An arginine in a loop of the small subunit of propanediol utilization dehydratase marks the site considered here. It lies just beyond a helix bearing acidic and hydrophobic side chains, and an antibody Fv is modelled across both features. All structures and binding outcomes described are computed, and none is measured in an assay.

Target: MGKTATNKTLDEFTLENVLSDKVTAQDMRITPDTLRIQAAIARDAGRDRLAMNFERAAELTAVPDDRILEIYNALRPYRSTKEELMAIADDLENRYQAKICAAFVREAATLYVERKKLKGDD

Starting Fv: VH: QVQLVQSGAEVKKPGASVKVSCKAFGYTFKQYDIHWVRQAPGQGLEWVGWIFPLNGTTNYAQKFQGRVTMTRDTSISTAYMELSRLRSDDTAVYYCAREGELTLDDGYLAYWGQGTMVTVSS VL: DIQMTQSPSSVSASVGDRVTIACRASQSVYYHLNWYQQRPGKAPQLLIYAASKLQSGVPSRFSGSGSGTDFTLTINSLQPEDFATYYCQQTGSGGFTFGGGTKLEIK

A model of the two together, with the target as the first chain:
Amino acid sequence: MGKTATNKTLDEFTLENVLSDKVTAQDMRITPDTLRIQAAIARDAGRDRLAMNFERAAELTAVPDDRILEIYNALRPYRSTKEELMAIADDLENRYQAKICAAFVREAATLYVERKKLKGDD
Amino acid sequence: QVQLVQSGAEVKKPGASVKVSCKAFGYTFKQYDIHWVRQAPGQGLEWVGWIFPLNGTTNYAQKFQGRVTMTRDTSISTAYMELSRLRSDDTAVYYCAREGELTLDDGYLAYWGQGTMVTVSS
Amino acid sequence: DIQMTQSPSSVSASVGDRVTIACRASQSVYYHLNWYQQRPGKAPQLLIYAASKLQSGVPSRFSGSGSGTDFTLTINSLQPEDFATYYCQQTGSGGFTFGGGTKLEIK
């Protein structure tokens, strides 16, 4: 059982938490490479969720706050078309090198097609 | 402390338009959706739509498509709802409301303005 | 468009009573359901979000339960300030549809 002390599953991925992660990394001079090292340590210990949190935080240091806010809002149900979500994923991957975040957005797009949660499905 | 202050009561004739304002205090205005909800006298609550102030994206209830326009001015932290081609059954109190905690889940309306009475009569 | 049906439309009760108010969605909204209280002449106030989570500052005598299509608001040991109208609201389908309301009156 690889649960961490901070495992509040739904509350850990709120927009305020995402923004706080970025501010913390910048203020404490934590580099993306340091966060990736922490992710690798967590993954070696079988703590995949904690590893994803560190990897996500590393990627988000390069993304402007207003863009993070915009993307997060676009990810809410009934806010975006599939094409818009895929474009966001491409932007995250290609402009910001945010491969983990891009994969998350692509997965959300796939699930929203299946669950009828895209813009216009309501 | 979060506070939403709305413009004063309006009396309009059928066929006219009304624009209600909602000024936000105590938080970062662009980060949270502003919803509009109306209540005809003696009746229940009816959702009109929301606006995301950062980029101006909106979503309107089907009943109001084509008659409502929601806008905002981020420089003065103010949201607006304009309803056109008014008819007598548009007589209602119009509330603005801000969502609570930022999450990927759909929102909830934690903070409400005082309401603006709009009366449509010949 | 999801239809939200509240029952009863009104209920009479005494201070100290336990009251339950039901809300049913025409299709599943999972746990995406909120409850609001509205006193006469006032704006609505949030009581419960995500079916069962109590908003900050709301007394613990209020509780919510349910998921999918059937939801319940329970008020234990009614107080004089609890006599108001209660609305459910679904947020699980892209609209934000309210129930018709339940008026809670003094018996």

Residues are numbered sequentially along each chain, which makes this arginine target R76. Each variant is built from, and compared with, the best design so far, called the reference.

## Variant 1: CDR-H2

Under heavy-chain L54H+N55Y, predicted affinity for the target falls sharply. In the reference, L54 rests against D66, L69 and E70 of the target helix, while N55 hydrogen-bonds to target E70. Aromatic rings may fit this surface poorly, but the variant yields no reliable model of the complex to confirm that. The starting Fv remains the reference.

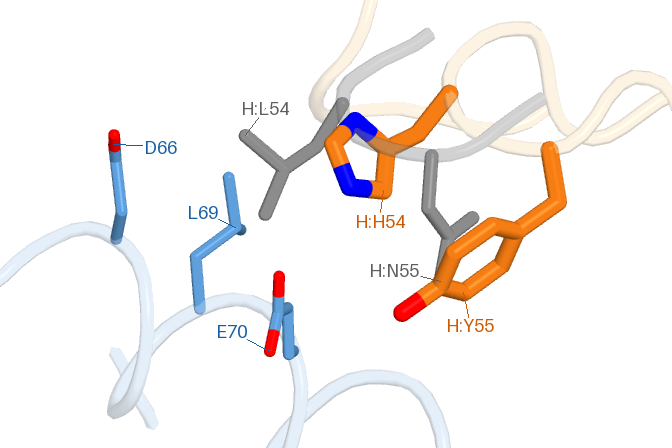
Heavy-chain L54H+N55Y, with old side chains in gray, new ones in orange, and target D66, L69 and E70 in blue. These views use one predicted model apiece and draw its polar contacts as dashes; only those that persist from model to model count as bonds in the text.

## Variant 2: Two aspartates and a serine

Carrying heavy-chain D33G+D106I and light-chain S93R, the Fv is predicted to bind far worse than the reference. Heavy-chain D33, in CDR-H1, forms salt bridges with target R76 and R79 and a hydrogen bond with N73, none of which glycine can reproduce. Heavy-chain D106 and light-chain S93 only graze the target. D33G is thus the likeliest cause, although the variant cannot be placed reliably. It is set aside.

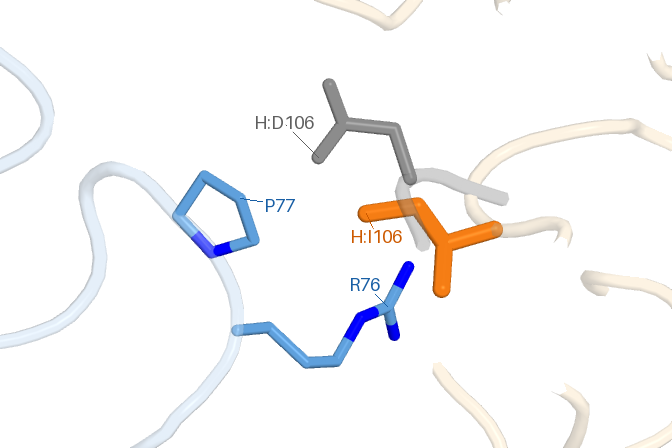
Heavy-chain D106I near target R76 and P77, with the variant superimposed on the reference pose.

## Variant 3: Basic side chains

Following heavy-chain Q31K+T57R, modelled binding is enhanced. K31 lies against target L69, as the glutamine does. In CDR-H2, T57 has no stable partner, whereas R57 forms a salt bridge with target E84 and a hydrogen bond to the backbone of R79. These probably outweigh repulsion from nearby target K119, though the mutations are not tested separately. Both are carried forward.

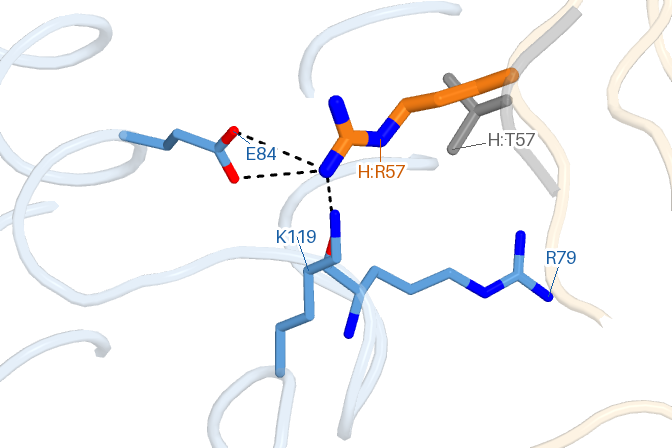
Heavy-chain T57R with target R79, E84 and K119.

## Variant 4: CDR-H2 and CDR-H3

Should heavy-chain N55Y+D105T be introduced, recognition of the target is expected to deteriorate greatly. D105 only brushes target R76, so suspicion falls on replacing N55, the hydrogen-bond partner of target E70. As in variant 1, which shares N55Y, the bound arrangement is too uncertain to interpret. The reference stands.

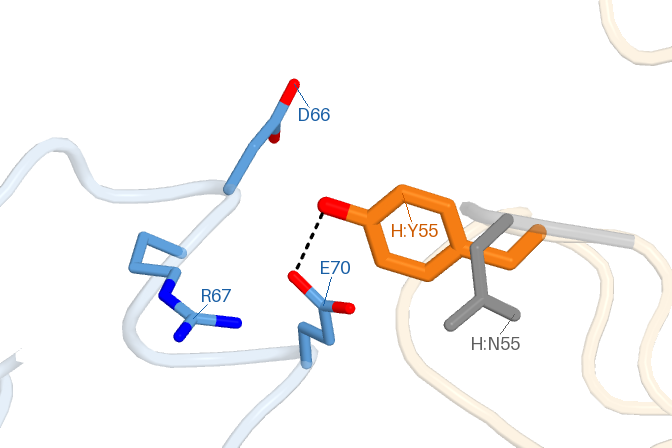
Heavy-chain N55Y beside target D66, R67 and E70.

## Variant 5: Serine and lysine

Under heavy-chain N55S+R57K, computed affinity goes down. Serine loses the hydrogen bond to target E70. Lysine keeps the positive charge but only skims target R79, S80 and E84, perhaps because it lacks arginine's reach and broad hydrogen-bonding group. Heavy-chain L102 and T103 gain contacts with target Y72, apparently without compensating. Neither mutation is kept.

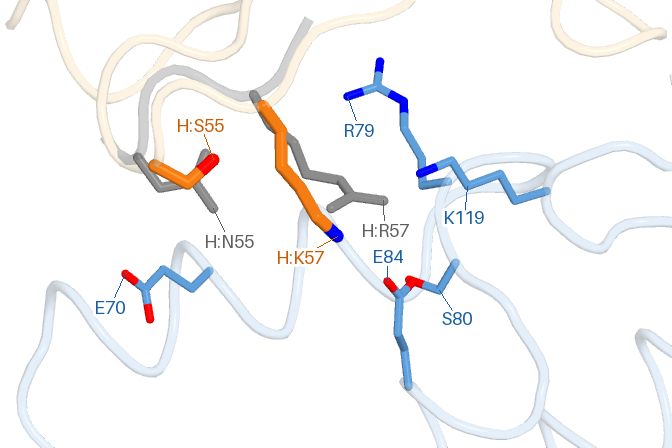
Heavy-chain N55S+R57K with target E70, R79, S80, E84 and K119.

## Variant 6: Within CDR-H3

Carrying heavy-chain T103S+G107E, the Fv is predicted to bind better than the reference. Both original residues make only marginal contact. Now the backbone of S103 hydrogen-bonds to target R76, and E107 forms salt bridges with target R76 and R79. An added carboxylate plausibly suits these clustered positive charges, though either mutation may contribute. Both enter the reference.

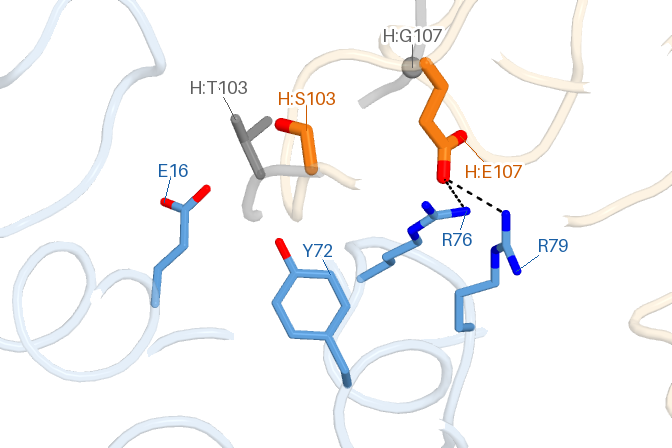
Heavy-chain T103S+G107E with target E16, Y72, R76 and R79.

## Variant 7: Two acids and CDR-L3

Following heavy-chain D33I+E99D and light-chain G94S, modelled binding is greatly reduced. Heavy-chain D99 preserves the salt bridge to target R76, and light-chain S94 gains contacts with target Y78 and D122. Heavy-chain I33, however, gives up the polar bonds to target N73, R76 and R79. A hydrocarbon in place of that carboxylate is the most plausible source of the loss. The variant is discarded.

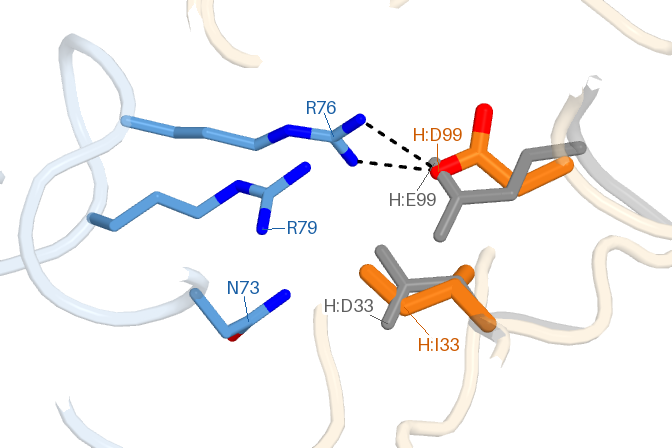
Heavy-chain D33I+E99D facing target N73, R76 and R79.

## Variant 8: The middle of CDR-H3

Should heavy-chain L102F+S103K+D105N be made, predicted recognition will weaken. F102 gains packing against target E16 and Y72, while N105 scarcely reaches P77. Meanwhile, the backbone hydrogen bonds from heavy-chain position 103 to target R76 and from heavy-chain L104 to target Y72 disappear. The extra packing seems not to repay a less well seated loop, and the reference is retained.

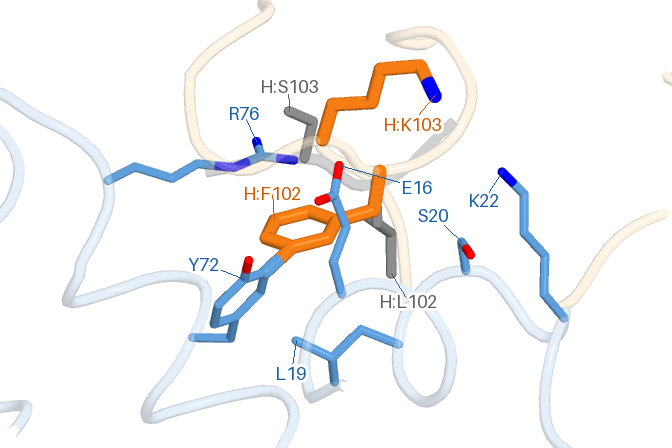
Heavy-chain L102F+S103K near target E16, Y72 and R76, with the reference superimposed on the variant's pose.

## Variant 9: CDR-H2 and CDR-L3

Under heavy-chain L54N+N55Y and light-chain S93Y, predicted affinity drops steeply. Heavy-chain N54 loses leucine's hold on the target helix, and Y55 leans on target N73 instead of bonding to E70. The Fv shifts: light-chain Y93 meets target R115 and K116, and heavy-chain W50 and N59 bond to target D122, but heavy-chain K30 and K31 release target D66 and L69. The new contacts appear a poor exchange, and none of the mutations is kept.

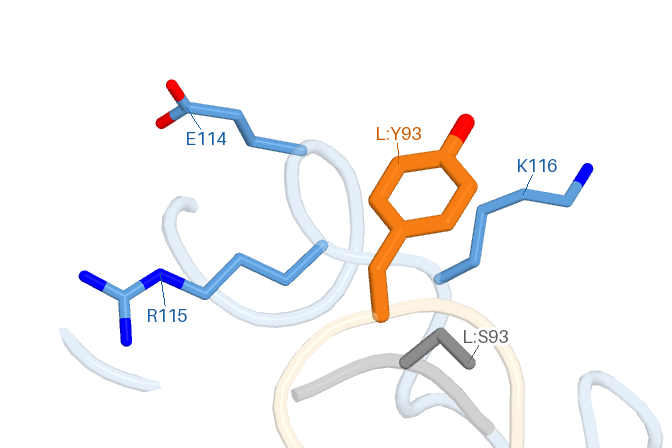
Light-chain S93Y near target E114, R115 and K116, with the reference superimposed on the variant's pose.

## Variant 10: Arginines and a phenylalanine

Carrying heavy-chain E99R+L104F and light-chain Y31R, the Fv is expected to bind much worse than the reference. Heavy-chain F104 retains leucine's contacts with target Y72 and L75 and adds a backbone hydrogen bond to E16. Light-chain position 31 has no lasting contact either way. The probable cause is heavy-chain R99, which replaces a salt bridge to target R76 with a positive charge beside R76 and R79. The reference stands.

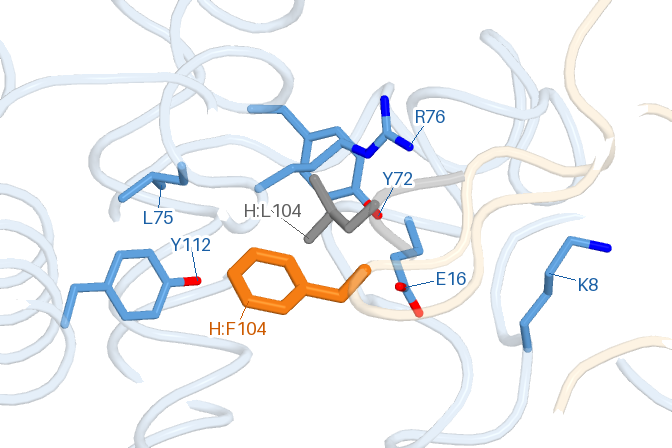
Heavy-chain L104F among target E16, Y72, L75 and R76.

## Variant 11: CDR-L1 and CDR-L3

Following light-chain Y30D+Y31D+G94S, computed binding is enhanced. Where glycine hardly meets target Y78, S94 packs against it and hydrogen-bonds to target D122 through both backbone and side chain. Its similar contacts in variant 7 suggest that a benefit there could be masked by the accompanying mutations. Light-chain D30 only grazes target K117 and D31 has no stable partner, so contacts reveal little about their contribution. All three are carried forward.

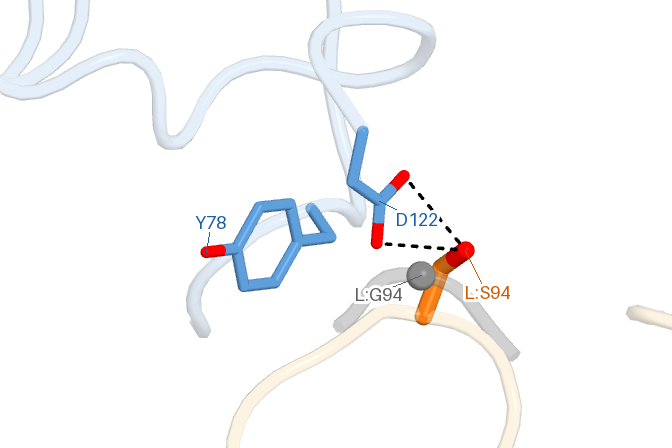
Light-chain G94S with target Y78 and D122.

## Variant 12: Histidine, proline and isoleucine

Should heavy-chain F52H+N55P+L102I be introduced, recognition is predicted to deteriorate markedly. H52 keeps its packing against target N73 and adds a hydrogen bond there, and I102 settles against target Y72. Target E70, however, loses both the phenylalanine's packing and the asparagine's hydrogen bond. That loss, perhaps with proline's constraint on CDR-H2, may explain the result. The variant is set aside.

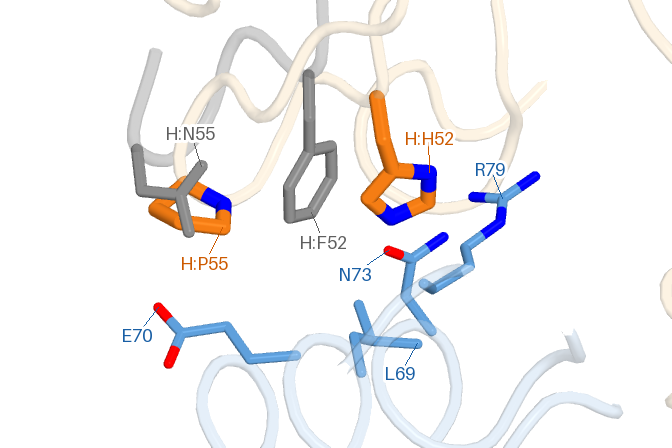
Heavy-chain F52H+N55P with target L69, E70, N73 and R79.

## Variant 13: Heavy-chain positions 57 and 99

Under heavy-chain R57Y+E99R, modelled affinity declines. Y57 loses arginine's bonds to target R79 and E84. R99 hydrogen-bonds to target Y72 but lies against the like-charged R76, and heavy-chain D33 loses its bond to target N73. Both mutations remove salt bridges, which probably outweighs scattered new contacts elsewhere. Neither is retained.

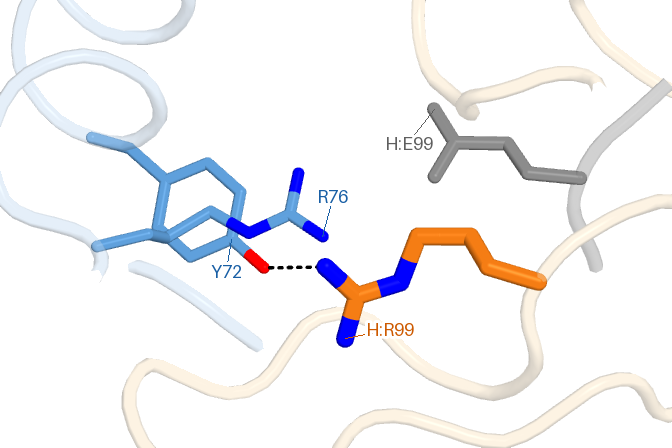
Heavy-chain E99R beside target Y72 and R76.

## Variant 14: Closely related side chains

Carrying heavy-chain D33E+L104I and light-chain G95S, the Fv is predicted to bind worse than the reference. Heavy-chain E33 and I104 keep their predecessors' contacts, and light-chain S95 loses only a faint touch on target D122, so these positions explain little. The cost may be indirect: heavy-chain F52 leaves target E70, and light-chain S94 trades its Y78 packing and backbone bond to D122 for bonds to target G120 and D121. The reference is unchanged.

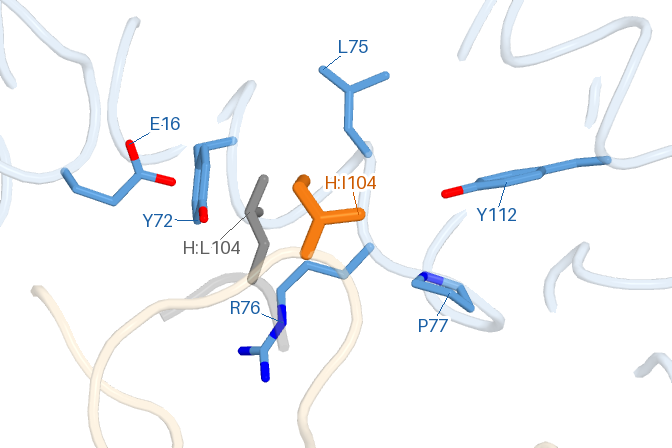
Heavy-chain L104I among target Y72, L75, R76 and P77.

## Variant 15: Methionine, isoleucine and aspartate

Following heavy-chain F52M+L104I+E107D, predicted binding is greatly reduced. D107 still pairs with target R76 and R79, but M52 exchanges target E70 for R79, and I104 loses the packing against target L75 and the backbone bond to Y72. Heavy-chain D33 and light-chain S94 also shed contacts. Because I104 keeps its contacts in variant 14, the disturbance may depend on the combination. These mutations are not kept.

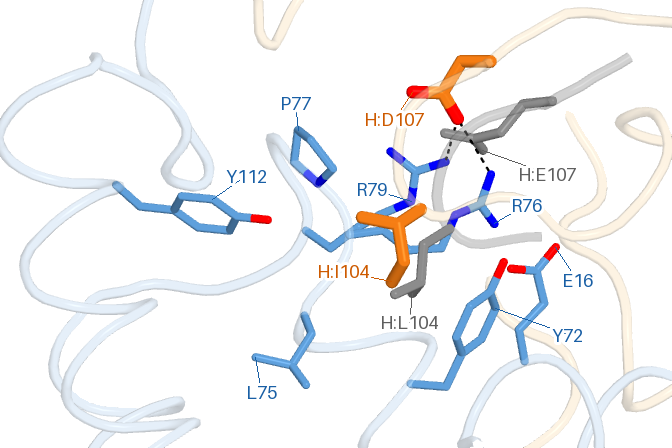
Heavy-chain L104I+E107D with target Y72, L75, R76 and R79.

## What the target asks of a binder

The best design is variant 11, which combines heavy-chain Q31K+T57R+T103S+G107E with light-chain Y30D+Y31D+G94S. It is predicted to bind far better than the starting Fv, and its interface is modelled with confidence.

Final Fv: VH: QVQLVQSGAEVKKPGASVKVSCKAFGYTFKKYDIHWVRQAPGQGLEWVGWIFPLNGRTNYAQKFQGRVTMTRDTSISTAYMELSRLRSDDTAVYYCAREGELSLDDEYLAYWGQGTMVTVSS VL: DIQMTQSPSSVSASVGDRVTIACRASQSVDDHLNWYQQRPGKAPQLLIYAASKLQSGVPSRFSGSGSGTDFTLTINSLQPEDFATYYCQQTGSSGFTFGGGTKLEIK

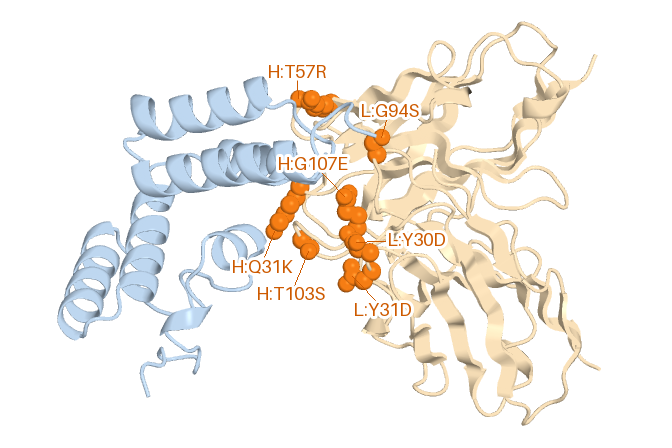
The final complex, with the target in pale blue, the Fv in pale orange, and side chains that differ from the start as orange spheres.

The predictions favor carboxylates around target R76 and R79, supplied by heavy-chain D33, E99 and E107, with heavy-chain W50 lying against R79. The target's acidic residues call for the opposite charge: heavy-chain K30, K31 and R57 pair with D66, D21 and E84, respectively.

Along the target helix, the models favor hydrophobic heavy-chain F52, L54 and L104, a small amide at heavy-chain 55 to bond with target E70, and a CDR-H3 backbone placed to bond with target Y72 and R76. At light-chain 94, a small hydroxyl side chain suits target Y78 and D122.

Because every variant combines mutations, these individual preferences remain inferences. With that caution, the predictions argue against stripping the charge from heavy-chain D33, reversing it at E99, or replacing N55 or R57, and against adding new contacts at the expense of the grip on the target helix.